A binder for this site on Mini-ribonuclease 3 had to solve a mixed chemical problem: covering the tyrosine and aliphatic side chains of a helical surface while accommodating the cluster of glutamates beside them.

Target sequence: MDNQQDNHIKLLNPLTLAYMGDAVLDQYVRTYIVLKLKSKPNKLHQMSKKYVSAKSQAQTLEYLMEQEWFTDEEMDILKRGRNAKSHTKAKNTDVQTYRKSSAIEAVIGFLYLEKREERLEALLNKIITIVNER

Starting nanobody (VHH): EVQLQASGGGLVQPGGSLRLSCAASGINLDYILVSWYRQAPGKQREVVATIMGENVITYQDSVEGRFTISRDMAKNTVYLQMNSLKPEDTAVYFCNAKLVVNLSKGYWGQGTQVTVSS

The structures and binding effects described here were computational predictions, not measurements. Residues were numbered sequentially along each chain rather than by an antibody scheme. All mutations were made in the nanobody, and each mutant was built on and compared with the working design, the best up to that point.

## Mutant 1: G53N/V100N

Gly53 in CDR2 had grazed target Asn125, while Val100 in CDR3 had rested against target Tyr28, Thr31 and Glu121, hydrogen-bonding to the last through its backbone. Of the working design and this mutant, the better predicted binder was the working design. The mutant could not be placed reliably on the target. Burying a polar amide where valine had been may have been costly.

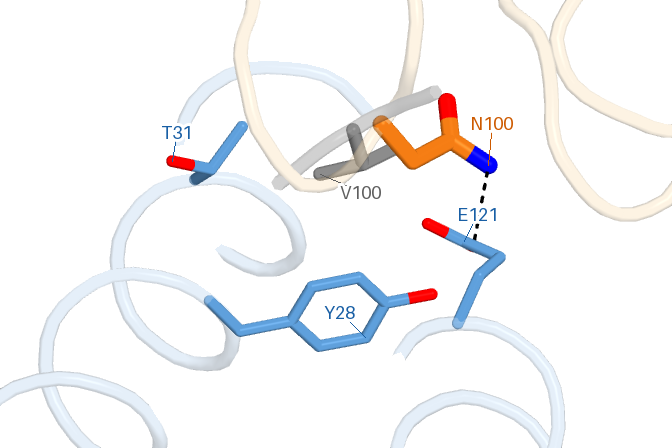
V100N with target Tyr28, Thr31 and Glu121, showing the old side chain in gray, the new one in orange and target residues in blue. Dashes in these pictures mark polar contacts in a single prediction; the description keeps to bonds found in a majority of the models.

## Mutant 2: Y31S/I32H/L99H/K105H

In CDR1, Tyr31 had contacted target Asn125, and Ile32 target Glu121. In CDR3, Leu99 had lain against target Glu117 and Glu121, and Lys105 had formed a salt bridge with Glu117. After these mutations, the binder showed a loss in predicted affinity. Its position was uncertain, but removing both packing surface and a positive charge was a plausible cause.

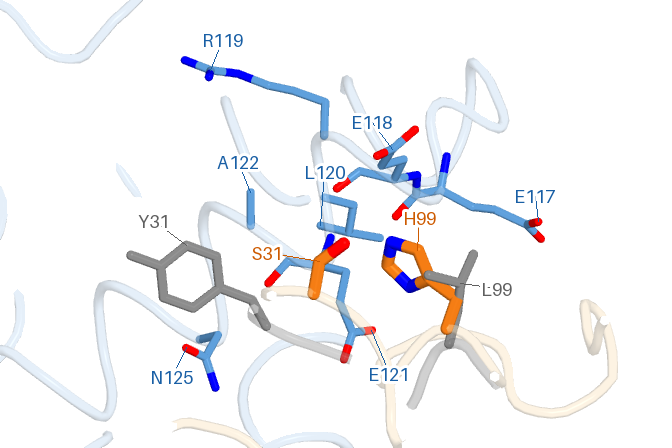
Y31S and L99H, overlaid on the working design's pose, near target Glu117, Glu121 and Asn125.

## Mutant 3: Y31L/V100Y

This pair replaced Tyr31, beside target Asn125, and Val100, beside target Tyr28, Thr31 and Glu121. Predicted binding worsened, and no dependable complex emerged. Together with mutant 1, this suggested that position 100 suited a compact nonpolar residue, although it was never changed alone.

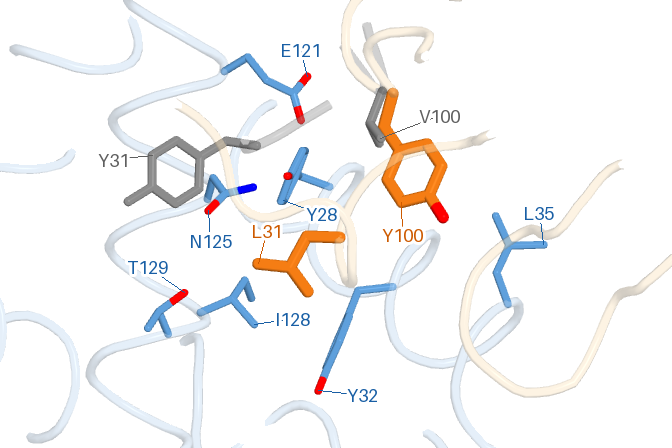
V100Y and Y31L with target Tyr28, Tyr32, Glu121 and Asn125.

## Mutant 4: G26L/Y31L/I32H/V56L

Gly26 in CDR1 had brushed target Glu118, Tyr31 and Ile32 had met target Asn125 and Glu121, and Val56 in CDR2 had leaned on target Tyr32 and Lys36. So mutated, the nanobody was expected to bind less strongly. Without a reliable pose, the loss could not be traced to particular contacts.

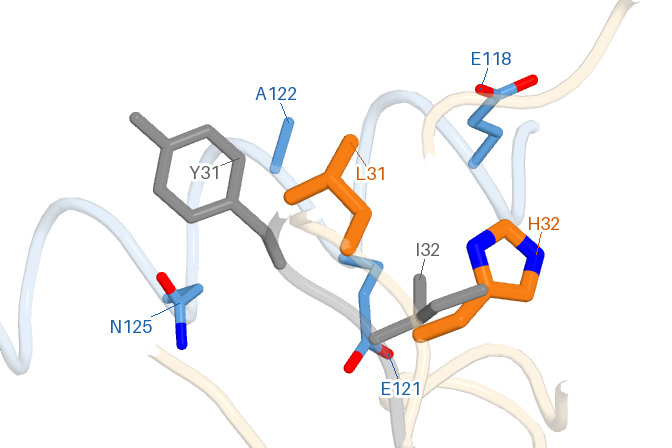
Y31L and I32H, overlaid on the working design's pose, near target Glu121 and Asn125.

## Mutant 5: G26L/L33K/L99Y/K105S

Gly26 and Leu33 in CDR1 had lightly touched target Glu118 and Leu35, respectively; Leu99 and Lys105 had faced the target glutamates. Between this mutant and the working design, neither was predicted to bind better, so the starting sequence remained. Tyr99 covered target Glu117, Glu118 and Glu121, whereas Ser105 made no lasting contact. Added packing may have offset the missing salt bridge.

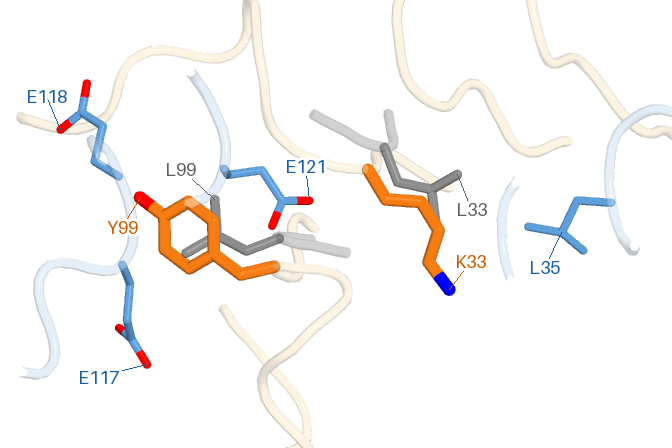
L99Y and L33K with target Leu35, Glu117, Glu118 and Glu121.

## Mutant 6: G53V/I57T

In CDR2, Gly53 had scarcely reached target Asn125, and Ile57 had lacked a steady partner. After G53V/I57T, the binder showed a large gain in predicted affinity and became the working design.

Val53 nestled against target Tyr32, Asn125 and Ile128, and Thr57 made a backbone hydrogen bond to target Lys38. Nearby, binder Met52 gained contact with target Thr31 and Leu35, and binder Glu54 hydrogen-bonded to target Thr129. Valine probably filled a largely nonpolar space that glycine had left open, though neither mutation was tested separately.

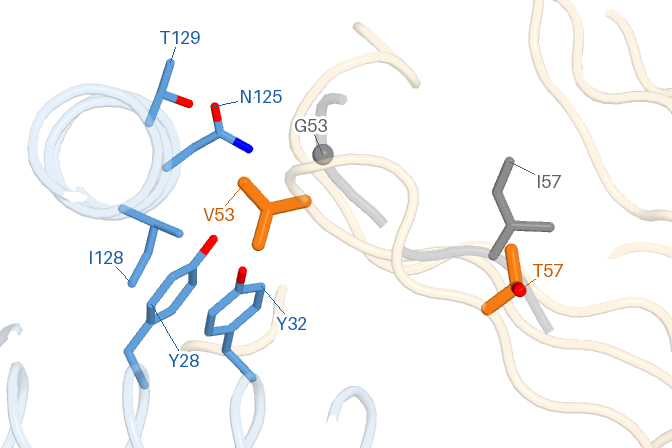
G53V and I57T with target Tyr32, Asn125 and Ile128.

## Mutant 7: I32L/L99R

Ile32 had rested on target Glu121, and Leu99 on target Glu117 and Glu121. Predicted binding improved, and both mutations were carried forward. Arg99 retained the packing and added salt bridges to those glutamates, while Leu32 only grazed Glu121. The backbone of binder Asp30 hydrogen-bonded to target Asn125, but binder Val100 and Val101 lost their backbone bonds to Glu121. Charge complementarity may have helped outweigh that loss.

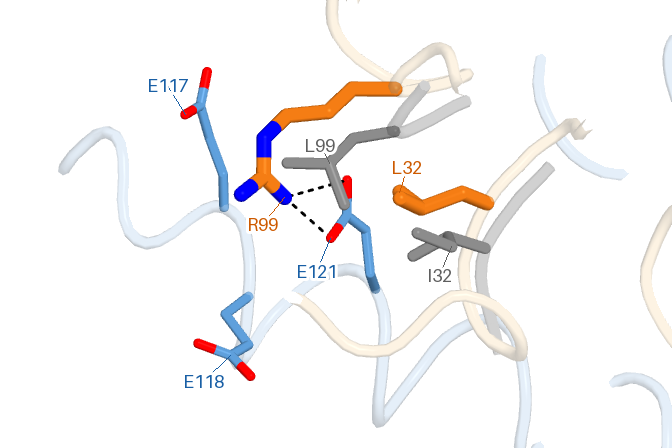
L99R and I32L with target Glu117, Glu118 and Glu121.

## Mutant 8: Y31L/L103M/S104N/G106Q

Tyr31 had spanned target Glu118, Glu121, Ala122 and Asn125; the three CDR3 residues had made no persistent contact. With these mutations, the nanobody was expected to bind more strongly, and all four entered the working design. Leu31 kept the tyrosine's partners except Glu118, Met103 brushed target Thr31, and Asn104 and Gln106 remained unengaged. These contacts did not readily explain the gain.

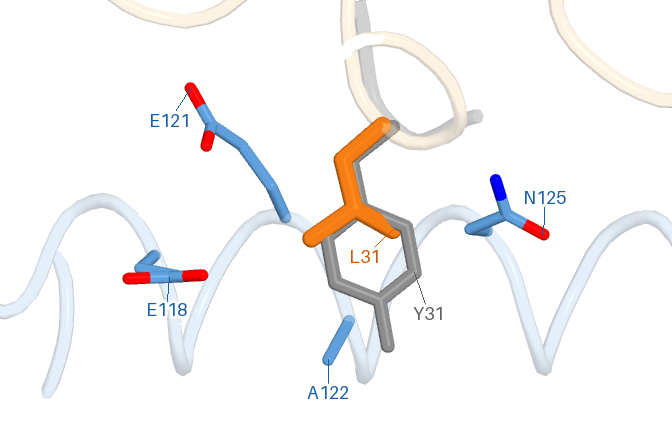
Y31L with target Glu118, Glu121, Ala122 and Asn125.

## Mutant 9: L32I/L33F/T57D/R99V

Arg99 had paired with target Glu117 and Glu121. The others had made glancing contacts: Leu32 with target Glu121, Leu33 with target Thr31 and Leu35, and Thr57 with target Leu35 and Lys38. Of the two sequences, the working design was by far the better predicted binder. The mutant had no well-defined pose. Removing arginine and adding aspartate may have weakened attraction to this acidic site.

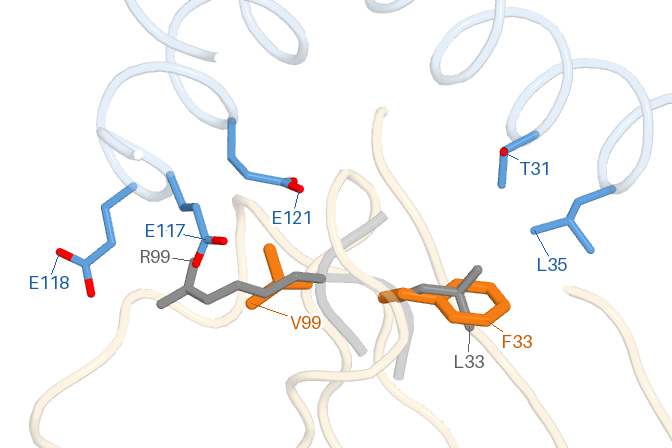
R99V and L33F with target Thr31, Leu35, Glu117 and Glu121.

## Mutant 10: N28A/E54D/V101I/K105S

Asn28 in CDR1 had grazed target Glu118, and Glu54 had hydrogen-bonded to target Thr129 and Asn132. Val101 had contacted target Leu120, and Lys105 target Glu117. After the mutations, predicted affinity fell sharply, and the complex could not be modelled reliably. The shorter Asp54 might have missed its partners, and Ser105 could not form a salt bridge.

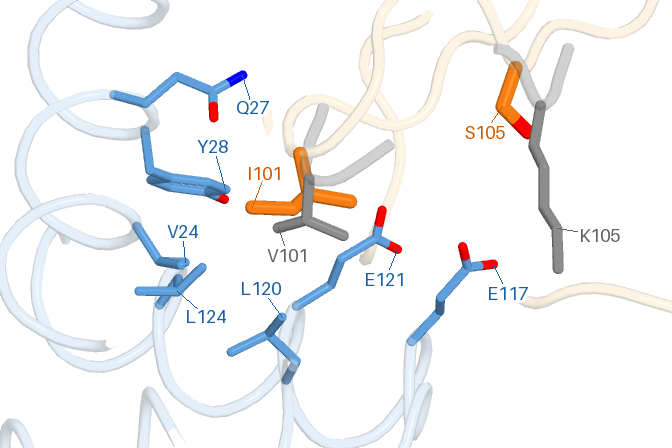
V101I and K105S with target Glu117, Leu120 and Glu121.

## Mutant 11: L32Y/K105I

Leu32 had skimmed target Glu121, and Lys105 had formed an ion pair with target Glu117. Computed binding worsened. Tyr32 found no steady partner, Ile105 hardly reached Glu117, and binder Arg99 lost its salt bridge to Glu121. Weaker charge pairing probably outweighed the new packing of binder Val101 against target Val24 and Tyr112.

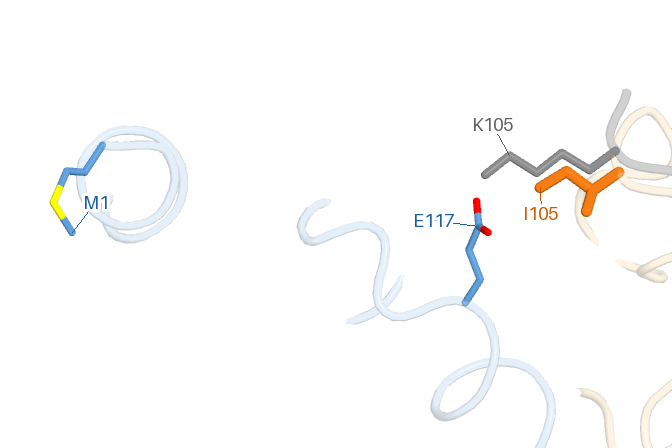
K105I with target Met1 and Glu117.

## Mutant 12: N28D/V56N

Asn28 had brushed target Glu118, and Val56 had lain against target Tyr32, Leu35 and Lys36. Carrying N28D/V56N, the nanobody was expected to bind about as strongly, and the working design was retained. Asp28 stayed peripheral, while Asn56 still packed against target Tyr32 and Lys36 and hydrogen-bonded to their backbones. Those bonds may have just repaid the cost of stripping water from the amide.

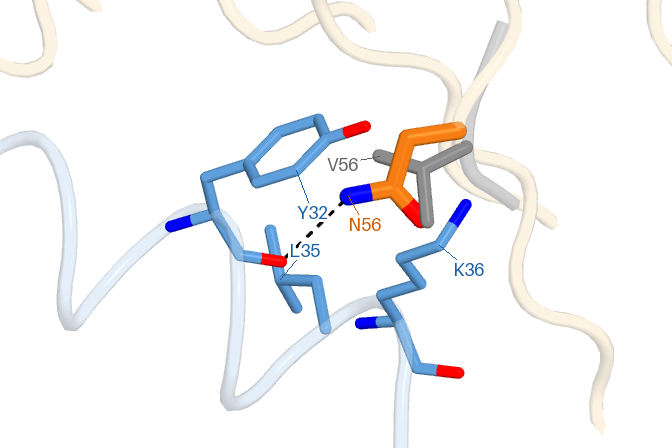
V56N with target Tyr32, Leu35 and Lys36.

## Mutant 13: R99L/V101I

Arg99 had bridged target Glu117 and Glu121, and Val101 had met target Leu120. Neither mutant nor working design was the better predicted binder, so the mutations were not kept. Leu99 preserved packing without salt bridges, Ile101 extended to those glutamates, and binder residues 100 and 101 regained backbone hydrogen bonds to Glu121. This arrangement apparently compensated for the lost charge.

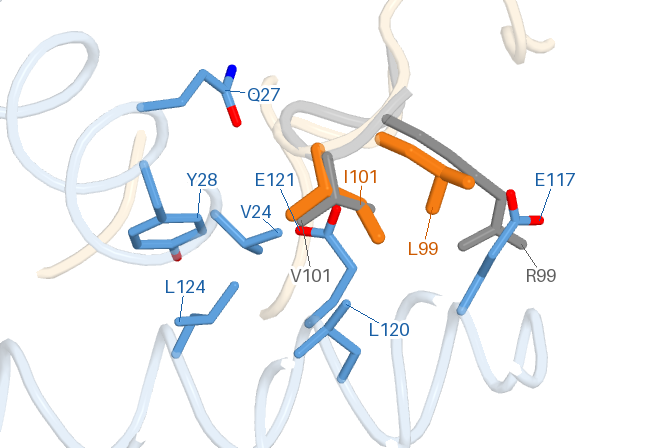
V101I and R99L with target Glu117, Leu120 and Glu121.

## Mutant 14: V53M/R99K

Val53 had sat among target Tyr32, Asn125 and Ile128, and Arg99 against target Glu117 and Glu121. After V53M/R99K, the binder showed a large loss in computed affinity. Lys99 nevertheless kept the salt bridges, and Met53 additionally reached target Tyr28. Binder Asp30 lost its bond to Asn125, and binder Glu54 its packing against target Thr129. The longer methionine may have displaced neighboring loops, but the contacts only partly explained so large a drop, and lysine could have contributed.

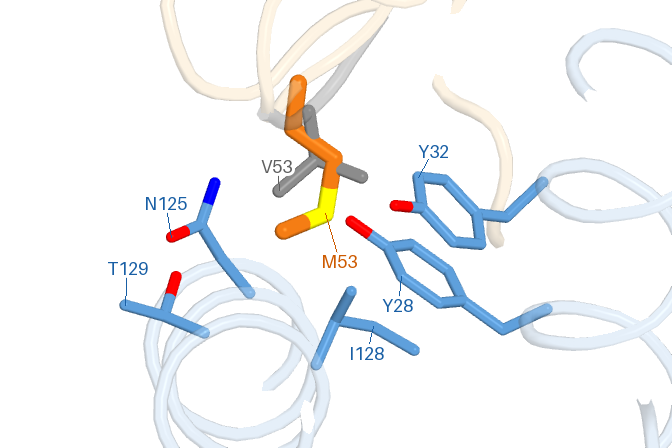
V53M with target Tyr28, Tyr32, Asn125 and Ile128.

## Mutant 15: L32I/V53I/V101E/K105E

Leu32 had grazed target Glu121, Val53 had contacted target Tyr32, Asn125 and Ile128, and Val101 and Lys105 had engaged target Leu120 and Glu117, respectively. Predicted binding worsened greatly, leaving no trustworthy pose. Repulsion between the introduced glutamates and those of the target was a likely contributor.

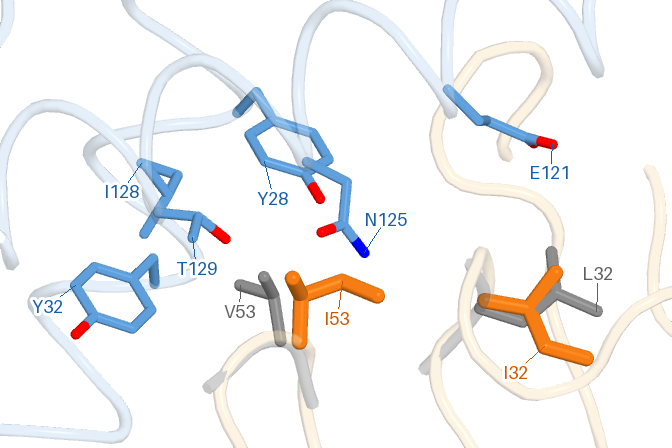
V53I and L32I, overlaid on the working design's pose, near target Tyr32, Glu121 and Ile128.

## Mutant 16: D30N/L31Y/L32F/N104G

The Asp30 backbone had bonded to target Asn125, Leu31 had covered target Glu121, Ala122 and Asn125, Leu32 had skimmed Glu121, and Asn104 had lacked a stable contact. Thus altered, the nanobody was expected to bind less strongly. Asn30 kept the backbone bond, Tyr31 added target Glu118, and Phe32 and Gly104 had no steady partners. The contacts left the loss unexplained, although glycine might have loosened CDR3.

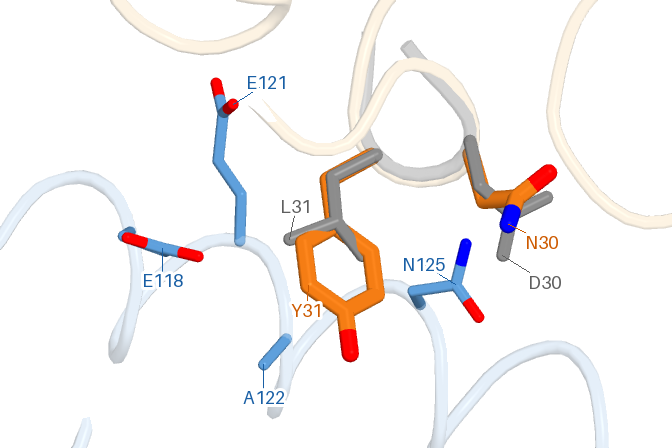
L31Y and D30N with target Glu118, Glu121, Ala122 and Asn125.

## Final design and preferences of the site

The best design was mutant 8, which carried Y31L/I32L/G53V/I57T/L99R/L103M/S104N/G106Q and was predicted to bind far better than the starting nanobody, with a confidently modelled interface.

Final sequence: EVQLQASGGGLVQPGGSLRLSCAASGINLDLLLVSWYRQAPGKQREVVATIMVENVTTYQDSVEGRFTISRDMAKNTVYLQMNSLKPEDTAVYFCNAKRVVNMNKQYWGQGTQVTVSS

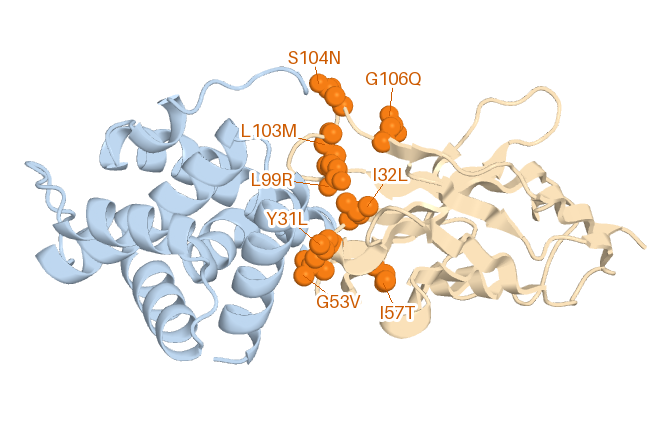
The final complex, with the target in pale blue, the binder in pale orange and side chains that differ from the start as orange spheres.

The predictions favored nonpolar coverage of target Tyr28, Tyr32, Leu35 and Ile128 by binder Met52, Val53, Val56 and Val100, aided by Thr58. Position 56 also appeared to tolerate a hydrogen-bonded asparagine. Binder Leu31 and Val101 supplied aliphatic packing at target Ala122 and Leu120, while binder Glu54 and the Asp30 backbone satisfied target Thr129, Asn132 and Asn125. Opposite target Glu117 and Glu121, the predictions favored the long, positive Arg99 and Lys105, although each could be replaced without a net loss in a mutant that gained other contacts.

They disfavored combinations that put acidic residues at binder positions 101 and 105, polar or larger residues in place of valine at 53 or 100, or aromatic rings at 32. Because every mutant combined several mutations, these preferences for individual positions remained inferences.